Biochemist: One phenylalanine stands out on this target, its ring tucked against the binder's second helix. The target is a TIGR02444 family protein from Shewanella, possibly just one domain, and its partner is a helical minibinder.

Target sequence: MLEERVFDSSLWSDGERLYSTVQNTCITLQDEYGLAVNLLLLAITLDKRTIALGEDCWQRLQDEFNSWQQRFLAPFRQLRRLSKTQLQEQEYRRMLDVELMLERNGQRLILNRLNQDCSVYPYQAPHWNLNCYLSMFNLSAEQFPELLAAR

Starting binder: SDIFEELMSIFRRMLEAGLPSPELVRAWIKFFREMRREGEESAEDISEEERERFREFDRELDEAEEAARRR

Computed backbone of the complex, before any changes:
Amino acid sequence: MLEERVFDSSLWSDGERLYSTVQNTCITLQDEYGLAVNLLLLAITLDKRTIALGEDCWQRLQDEFNSWQQRFLAPFRQLRRLSKTQLQEQEYRRMLDVELMLERNGQRLILNRLNQDCSVYPYQAPHWNLNCYLSMFNLSAEQFPELLAAR
Amino acid sequence: SDIFEELMSIFRRMLEAGLPSPELVRAWIKFFREMRREGEESAEDISEEERERFREFDRELDEAEEAARRR
């Protein structure tokens, strides 16, 4: 009998390290296809840990994070940018801090979903998670060798 | 004391200075109302003090929206 895994914020720490090496590709995929950089980095991180999530879990993660982004993170970013010329410097810095908190709340929602109802499967195919996520956008991991080489 | 209060403080100052356009005021109010709705959906045991505070915020937002409409 296999013990059930508990996911924690180390997933995001690992993602931050990956981001420094694949930033341009992440920005391109976000801008051209609308994917979430946090989920892209999560997929690579889970592949490096040889942890496989089901396709249904990836769909739920995408739906939940996209809802969070549409309801809060994207509107707040727009609000901050539109307000910039009317804010005192310290107020703008406070809004940047709030934006960071909103980003981290989105990450927390993903972790809760992972721990609540995402089953872990035996890892049997290279780049499984990355391909699961990219396939939602009609892409494959082979199109992005930088992501495959990310360390 | 939390993210909502910090943002309300910034919003009040901008309104008092007369700086934001009616469209920007509406964008702020829409965001506050969405945060408020999320807070209500997440909380089951809201004290009467918290409920009165929420009603006060709602009235404040309504007043700001009406004032922006008159500009």

Structural biologist: That ring is the target's Phe72. The binder's second helix covers it and Leu79, while the first runs along the target's Glu91, Arg94 and Val98. Every target residue we discuss is numbered 71 or higher, and every binder residue lower. All structures and binding outcomes here are predicted, not measured.

Biochemist: Each trial builds on the best design so far, the baseline. Summarise what Ile10Arg/Glu34Tyr does to binding.

Structural biologist: Predicted binding is greatly reduced, with no reliable placement on the target. In the baseline, the binder's Ile10 rests against Glu91 and Arg94, while Glu34 touches Phe72 and forms a salt bridge with Arg71. The mutations put positive charge near Arg94 and remove a partner for Arg71. Either could be responsible.

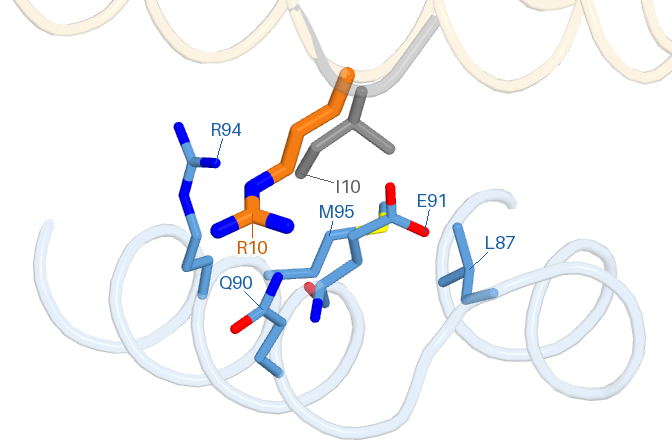
Ile10Arg overlaid on the baseline pose near Glu91 and Arg94, with the old side chain gray, the new one orange and target residues blue. Throughout, dashed lines are the polar contacts of just the one model drawn; the discussion ignores those that don't recur across predictions.

Biochemist: I wonder whether Arg13Lys/Pro20Glu makes a weaker binder.

Structural biologist: Yes, far weaker in the prediction, again without a trustworthy pose. Arg13, on the first helix, pairs with the target's Glu91, leans on Gln88 and hydrogen-bonds to the Gln86 backbone. Lysine keeps the charge but lacks the branched tip that can serve several partners. Still, the loop residue Pro20, which grazes Gln86, changes too, so the blame is unsettled.

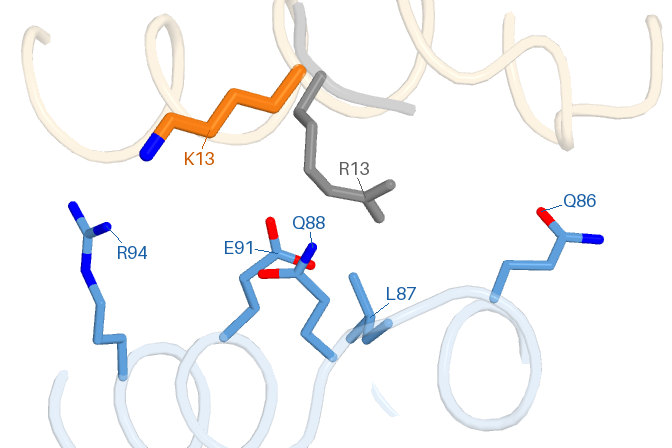
Arg13Lys overlaid on the baseline pose near the target's Gln86, Gln88 and Glu91.

Biochemist: If we introduce Ile10Pro, should we expect an improvement?

Structural biologist: No, expect a decline. Proline keeps the contact with the target's Glu91 but loses Arg94. It also lacks the backbone hydrogen that a helix relies on, which may add to the cost.

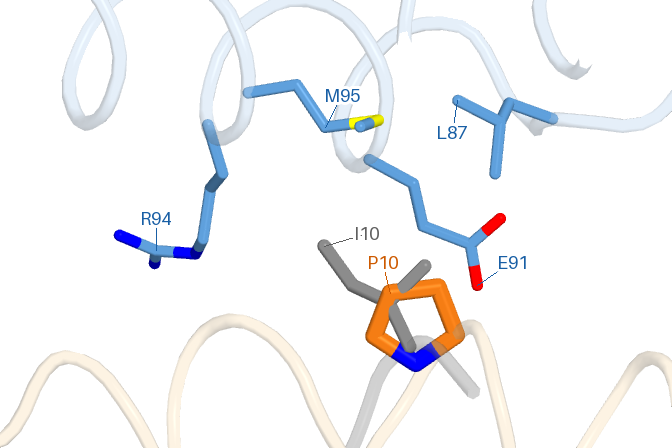
Ile10Pro beside the target's Glu91 and Arg94.

Biochemist: What is the consequence of Met14Asn?

Structural biologist: Predicted binding is essentially unaltered. The binder's Met14 lies against Leu87, whereas asparagine hydrogen-bonds to Glu91. Meanwhile Ile10 loses Arg94, Arg13 loses its bond to the Gln86 backbone, and Arg37 approaches the like-charged Arg71. The new bond may offset those costs, but the baseline stays.

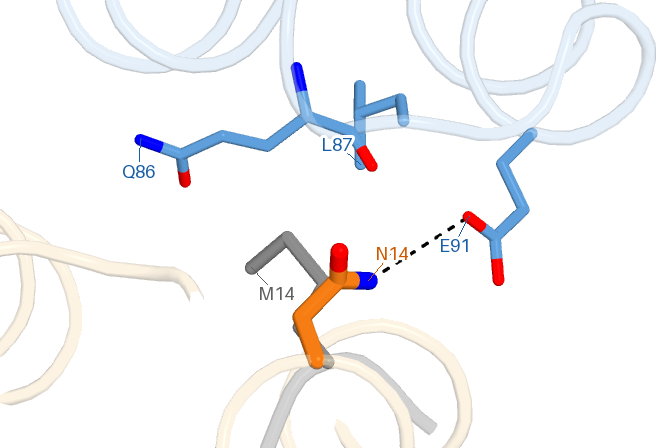
Met14Asn near the target's Gln86, Leu87 and Glu91.

Biochemist: Does Ile10Val/Pro20Ala weaken the binder?

Structural biologist: Yes, it is predicted to be much weaker, with no dependable pose. Valine shortens the side chain resting on the target's Glu91 and Arg94, and alanine loosens the loop beside Gln86. This trial alone cannot separate the two.

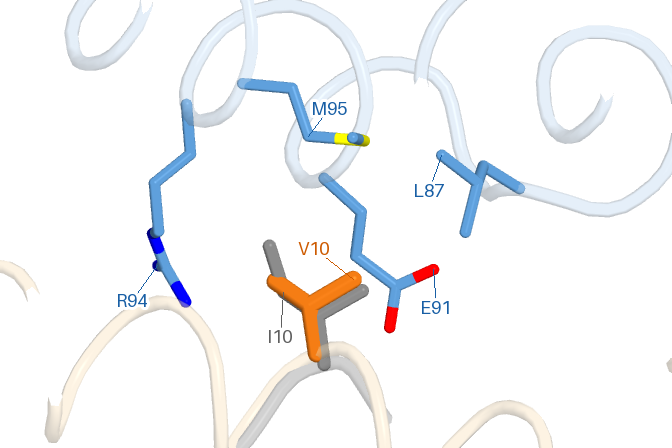
Ile10Val near the target's Leu87, Glu91, Arg94 and Met95.

Biochemist: Should we expect Pro20Asn to improve things?

Structural biologist: No, a decline is expected. The faint touch on the target's Gln86 disappears, while the binder's Glu6 gains contact with Arg94. Those small shifts do not really explain the result.

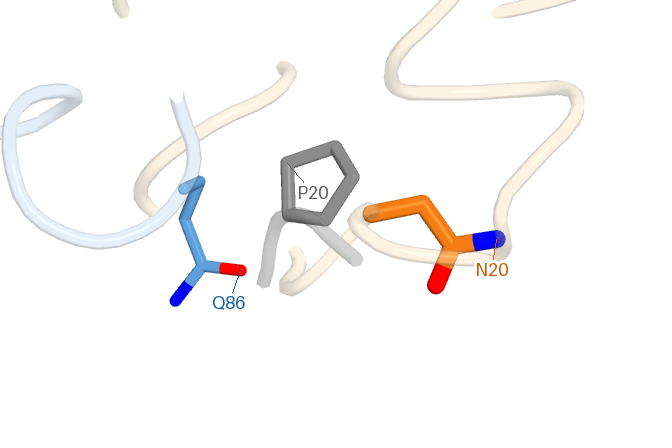
Pro20Asn near the target's Gln86.

Biochemist: Sum up the effect of Met14Trp.

Structural biologist: Modelled binding is sharply reduced. Tryptophan keeps methionine's contact with Leu87, adds Ser83 and Gln86, and hydrogen-bonds to the Gln86 backbone. But the binder's Leu19 comes off Gln86, and Leu24 comes off Ser83. The large ring seems to win its contacts by displacing its neighbours.

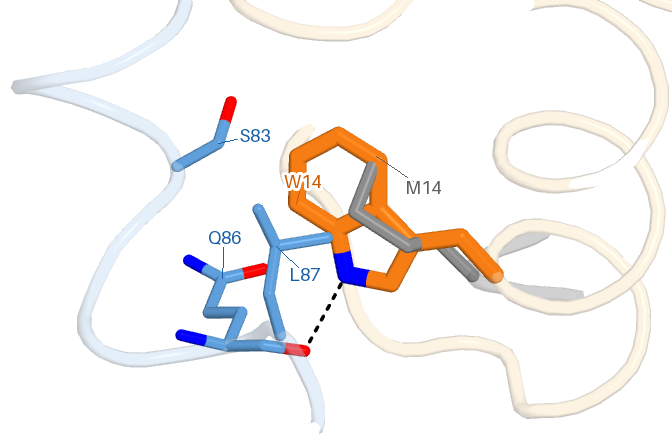
Met14Trp beside the target's Ser83, Gln86 and Leu87.

Biochemist: Is Ile10Val/Glu38Leu a weaker binder?

Structural biologist: Yes, far weaker by prediction, and its position on the target is uncertain. Glu38, on the second helix, touches Phe72 and pairs with Arg71, and leucine cannot make that salt bridge. But the shorter side chain at position 10 could also account for the loss.

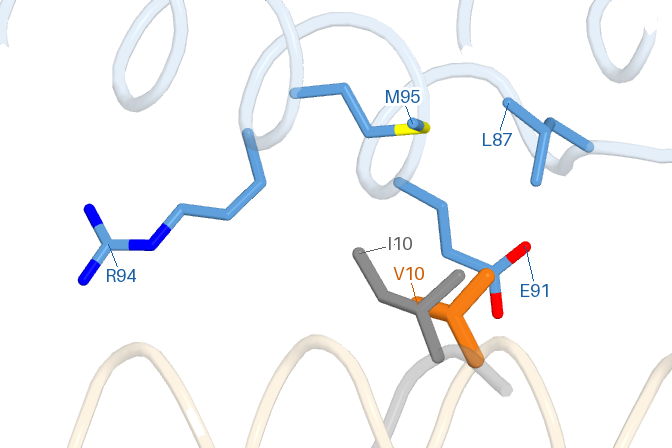
Ile10Val beside the target's Glu91, Arg94 and Met95.

Biochemist: If we introduce Ile10Val alone, should binding improve?

Structural biologist: No, expect a steep decline, with no convincing pose. Removing a single carbon from the side chain against Glu91 and Arg94 is enough, so the earlier valine trials say little about their accompanying mutations. Isoleucine's exact fit appears to matter, although size alone cannot explain why proline does less harm.

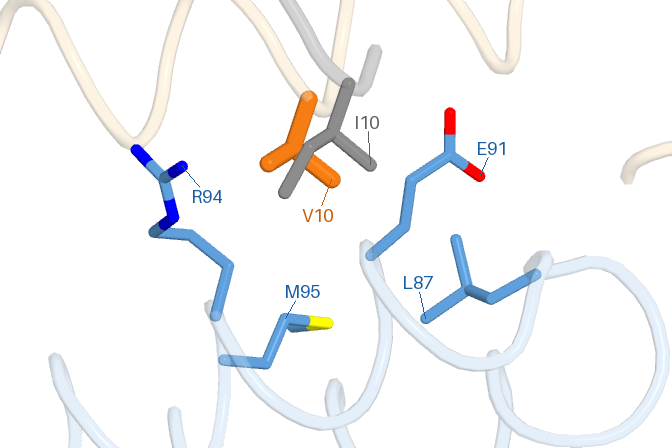
Ile10Val with the target's Leu87, Glu91 and Arg94 around it.

Biochemist: How does Met14Ile/Trp28Val affect binding?

Structural biologist: Predicted binding drops heavily, and no credible complex emerges. The binder's Trp28 spans the target's Leu79 and Met95 and hydrogen-bonds to Ser83. Valine has neither that reach nor a side-chain donor. It is a plausible culprit, but a branched residue replacing Met14 against Leu87 may contribute.

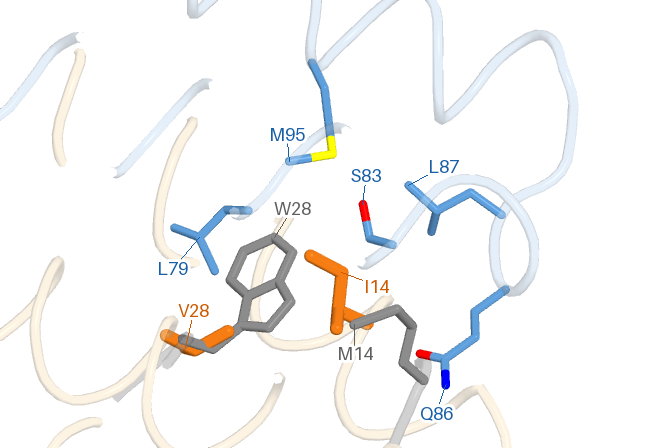
Met14Ile/Trp28Val near the target's Leu79, Ser83, Leu87 and Met95.

Biochemist: I wonder whether Ile3Met/Ala17Arg weakens it.

Structural biologist: Not weaker; predicted to be stronger, in fact, and it becomes the baseline. Met3 keeps isoleucine's contacts with the target's Val98 and Met101 and extends to Leu102. Ala17 makes no lasting contact, but Arg17 pairs with Glu91, rests on Gln88 and hydrogen-bonds to the Gln86 backbone, taking over the last two roles from Arg13.

Elsewhere, the binder's Glu6 gains packing and a salt bridge with Arg94, Arg13 moves near that same positive charge, and Ile10 loses Glu91. Both mutations add plausible contacts, so neither gets sole credit.

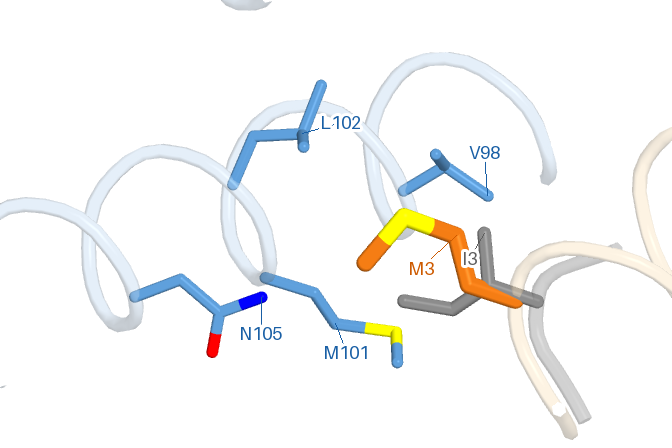
Ile3Met beside the target's Val98, Met101 and Leu102.

Biochemist: Should we expect Pro20Ala to improve on that?

Structural biologist: No, expect no meaningful change, so the proline stays. Alanine brushes the target's Gln86 just as proline does. The ring is evidently dispensable in this baseline, so lost loop rigidity is a doubtful explanation for the earlier asparagine result.

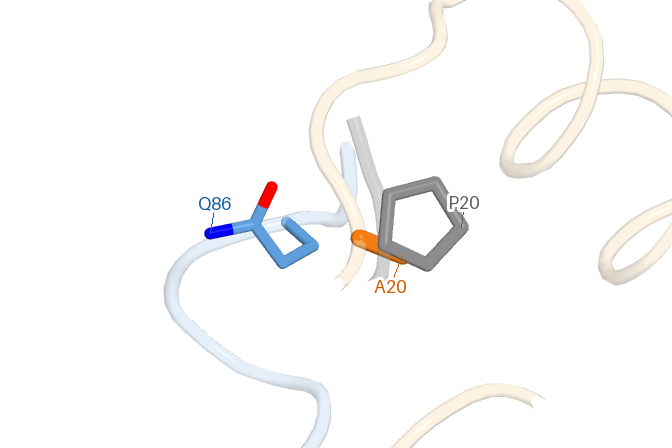
Pro20Ala near the target's Gln86.

Biochemist: Summarise the consequence of Glu6Ile.

Structural biologist: Predicted binding is enhanced, and this is the new baseline. Glu6 lies against the target's Arg94 and Val98 and forms a salt bridge with the arginine. Isoleucine gives up the bridge, keeps both packing contacts and adds Met101. The binder's Ile10 also regains Glu91, and Arg13 is no longer close to Arg94. Covering this greasy patch is probably worth more than a charge pair that must compete with water.

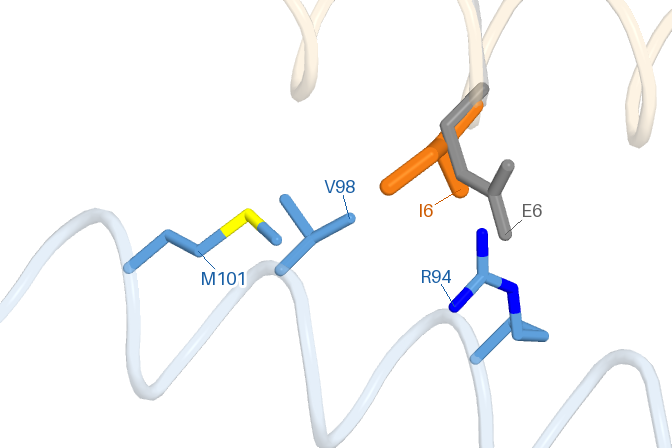
Glu6Ile beside the target's Arg94, Val98 and Met101.

Biochemist: Would Ile10Tyr/Glu34Gln make a weaker binder?

Structural biologist: Yes, a much weaker one in the model. Tyrosine lies on Arg94 instead of Glu91, while the binder's Ile6 loses Arg94 and Val98, and Met3 loses Met101. The ring may be levering the first helix away. On the second helix, glutamine loses the salt bridge and the Phe72 contact, only skimming Arg71. Either mutation could be costly.

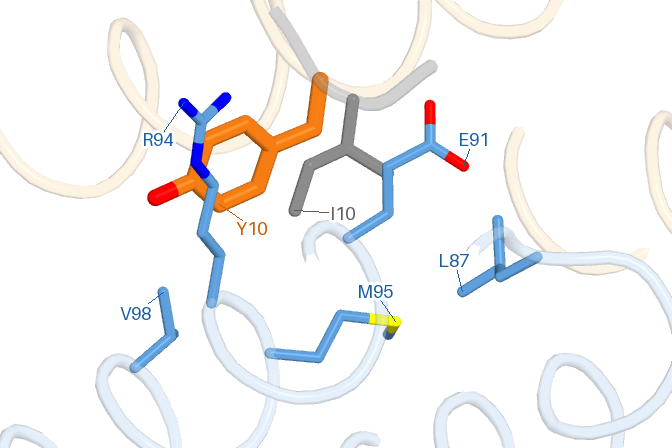
Ile10Tyr near the target's Glu91, Arg94 and Val98.

Biochemist: If we introduce Glu44Gly/Glu66Ala, should we expect a gain?

Structural biologist: No, expect about the same binding, and the baseline holds. Position 44 is in a binder loop and position 66 in the third helix. Neither has a persistent contact with the target before or after.

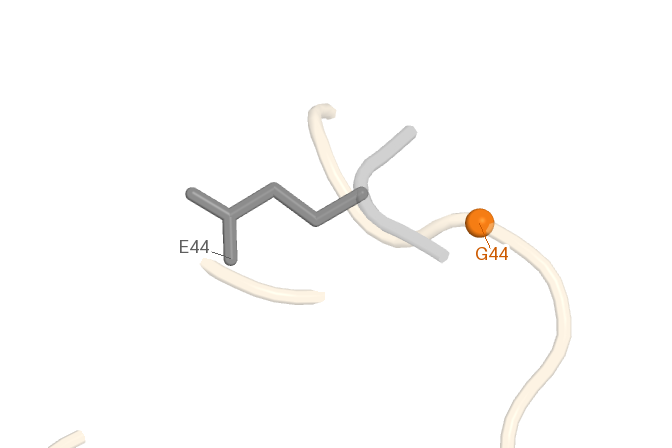
Glu44Gly, with no target residue close enough to be drawn.

Biochemist: And the consequence of Ser1Met/Leu19Gly?

Structural biologist: Predicted binding is about unchanged, so neither mutation is kept. The binder's first residue stays clear of the target. Leu19 has no stable contact in this baseline, and glycine only just reaches Gln86. Met14 loses Leu87 without an evident penalty.

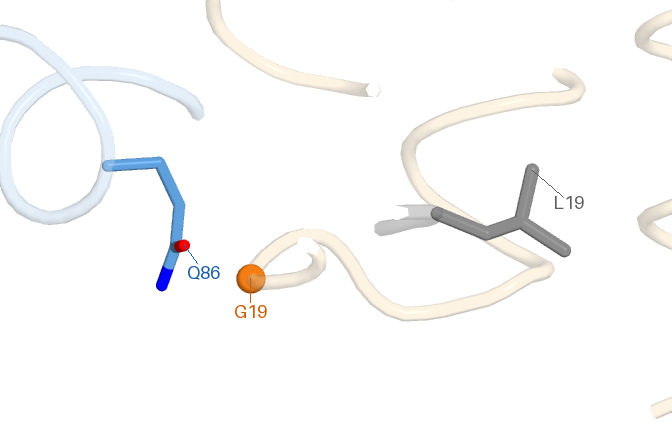
Leu19Gly near the target's Gln86, with the old binder overlaid on the new pose.

Biochemist: Which design comes out best overall?

Structural biologist: The one carrying Ile3Met/Glu6Ile/Ala17Arg. It is predicted to bind far better than the starting design, with a confidently modelled interface.

Final binder: SDMFEILMSIFRRMLERGLPSPELVRAWIKFFREMRREGEESAEDISEEERERFREFDRELDEAEEAARRR

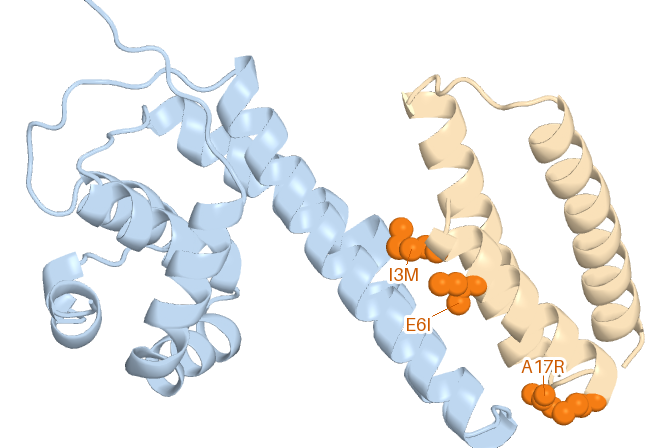
The whole final complex, with the target pale blue, the binder pale orange and side chains that differ from the start as orange spheres.

Biochemist: So what does this target want from a binder?

Structural biologist: On the binder's first helix, the predictions favor hydrophobic side chains at positions 3, 6 and 7, covering the target's Phe76, Val98, Met101 and Leu102. They favor isoleucine at 10 against Glu91, and methionine or asparagine at 14. Arginine at 17 suits Glu91 and the Gln86 backbone, though its benefit appears only together with Met3.

On the second helix, the best model has Leu24 against the target's Leu82 and Ser83, Trp28 across Leu79 and Met95, and Phe31 among Phe72, Pro75 and Phe76. Glutamates at 34, 38 and 41 meet Arg71. No trial changes any of these alone, so their individual worth is uncertain.

The predictions argue against valine or proline at binder position 10, tryptophan at 14 and asparagine at 20. They also counsel caution over bulkier residues at 10, shrinking Trp28, or removing the negative charges that face the target's Arg71.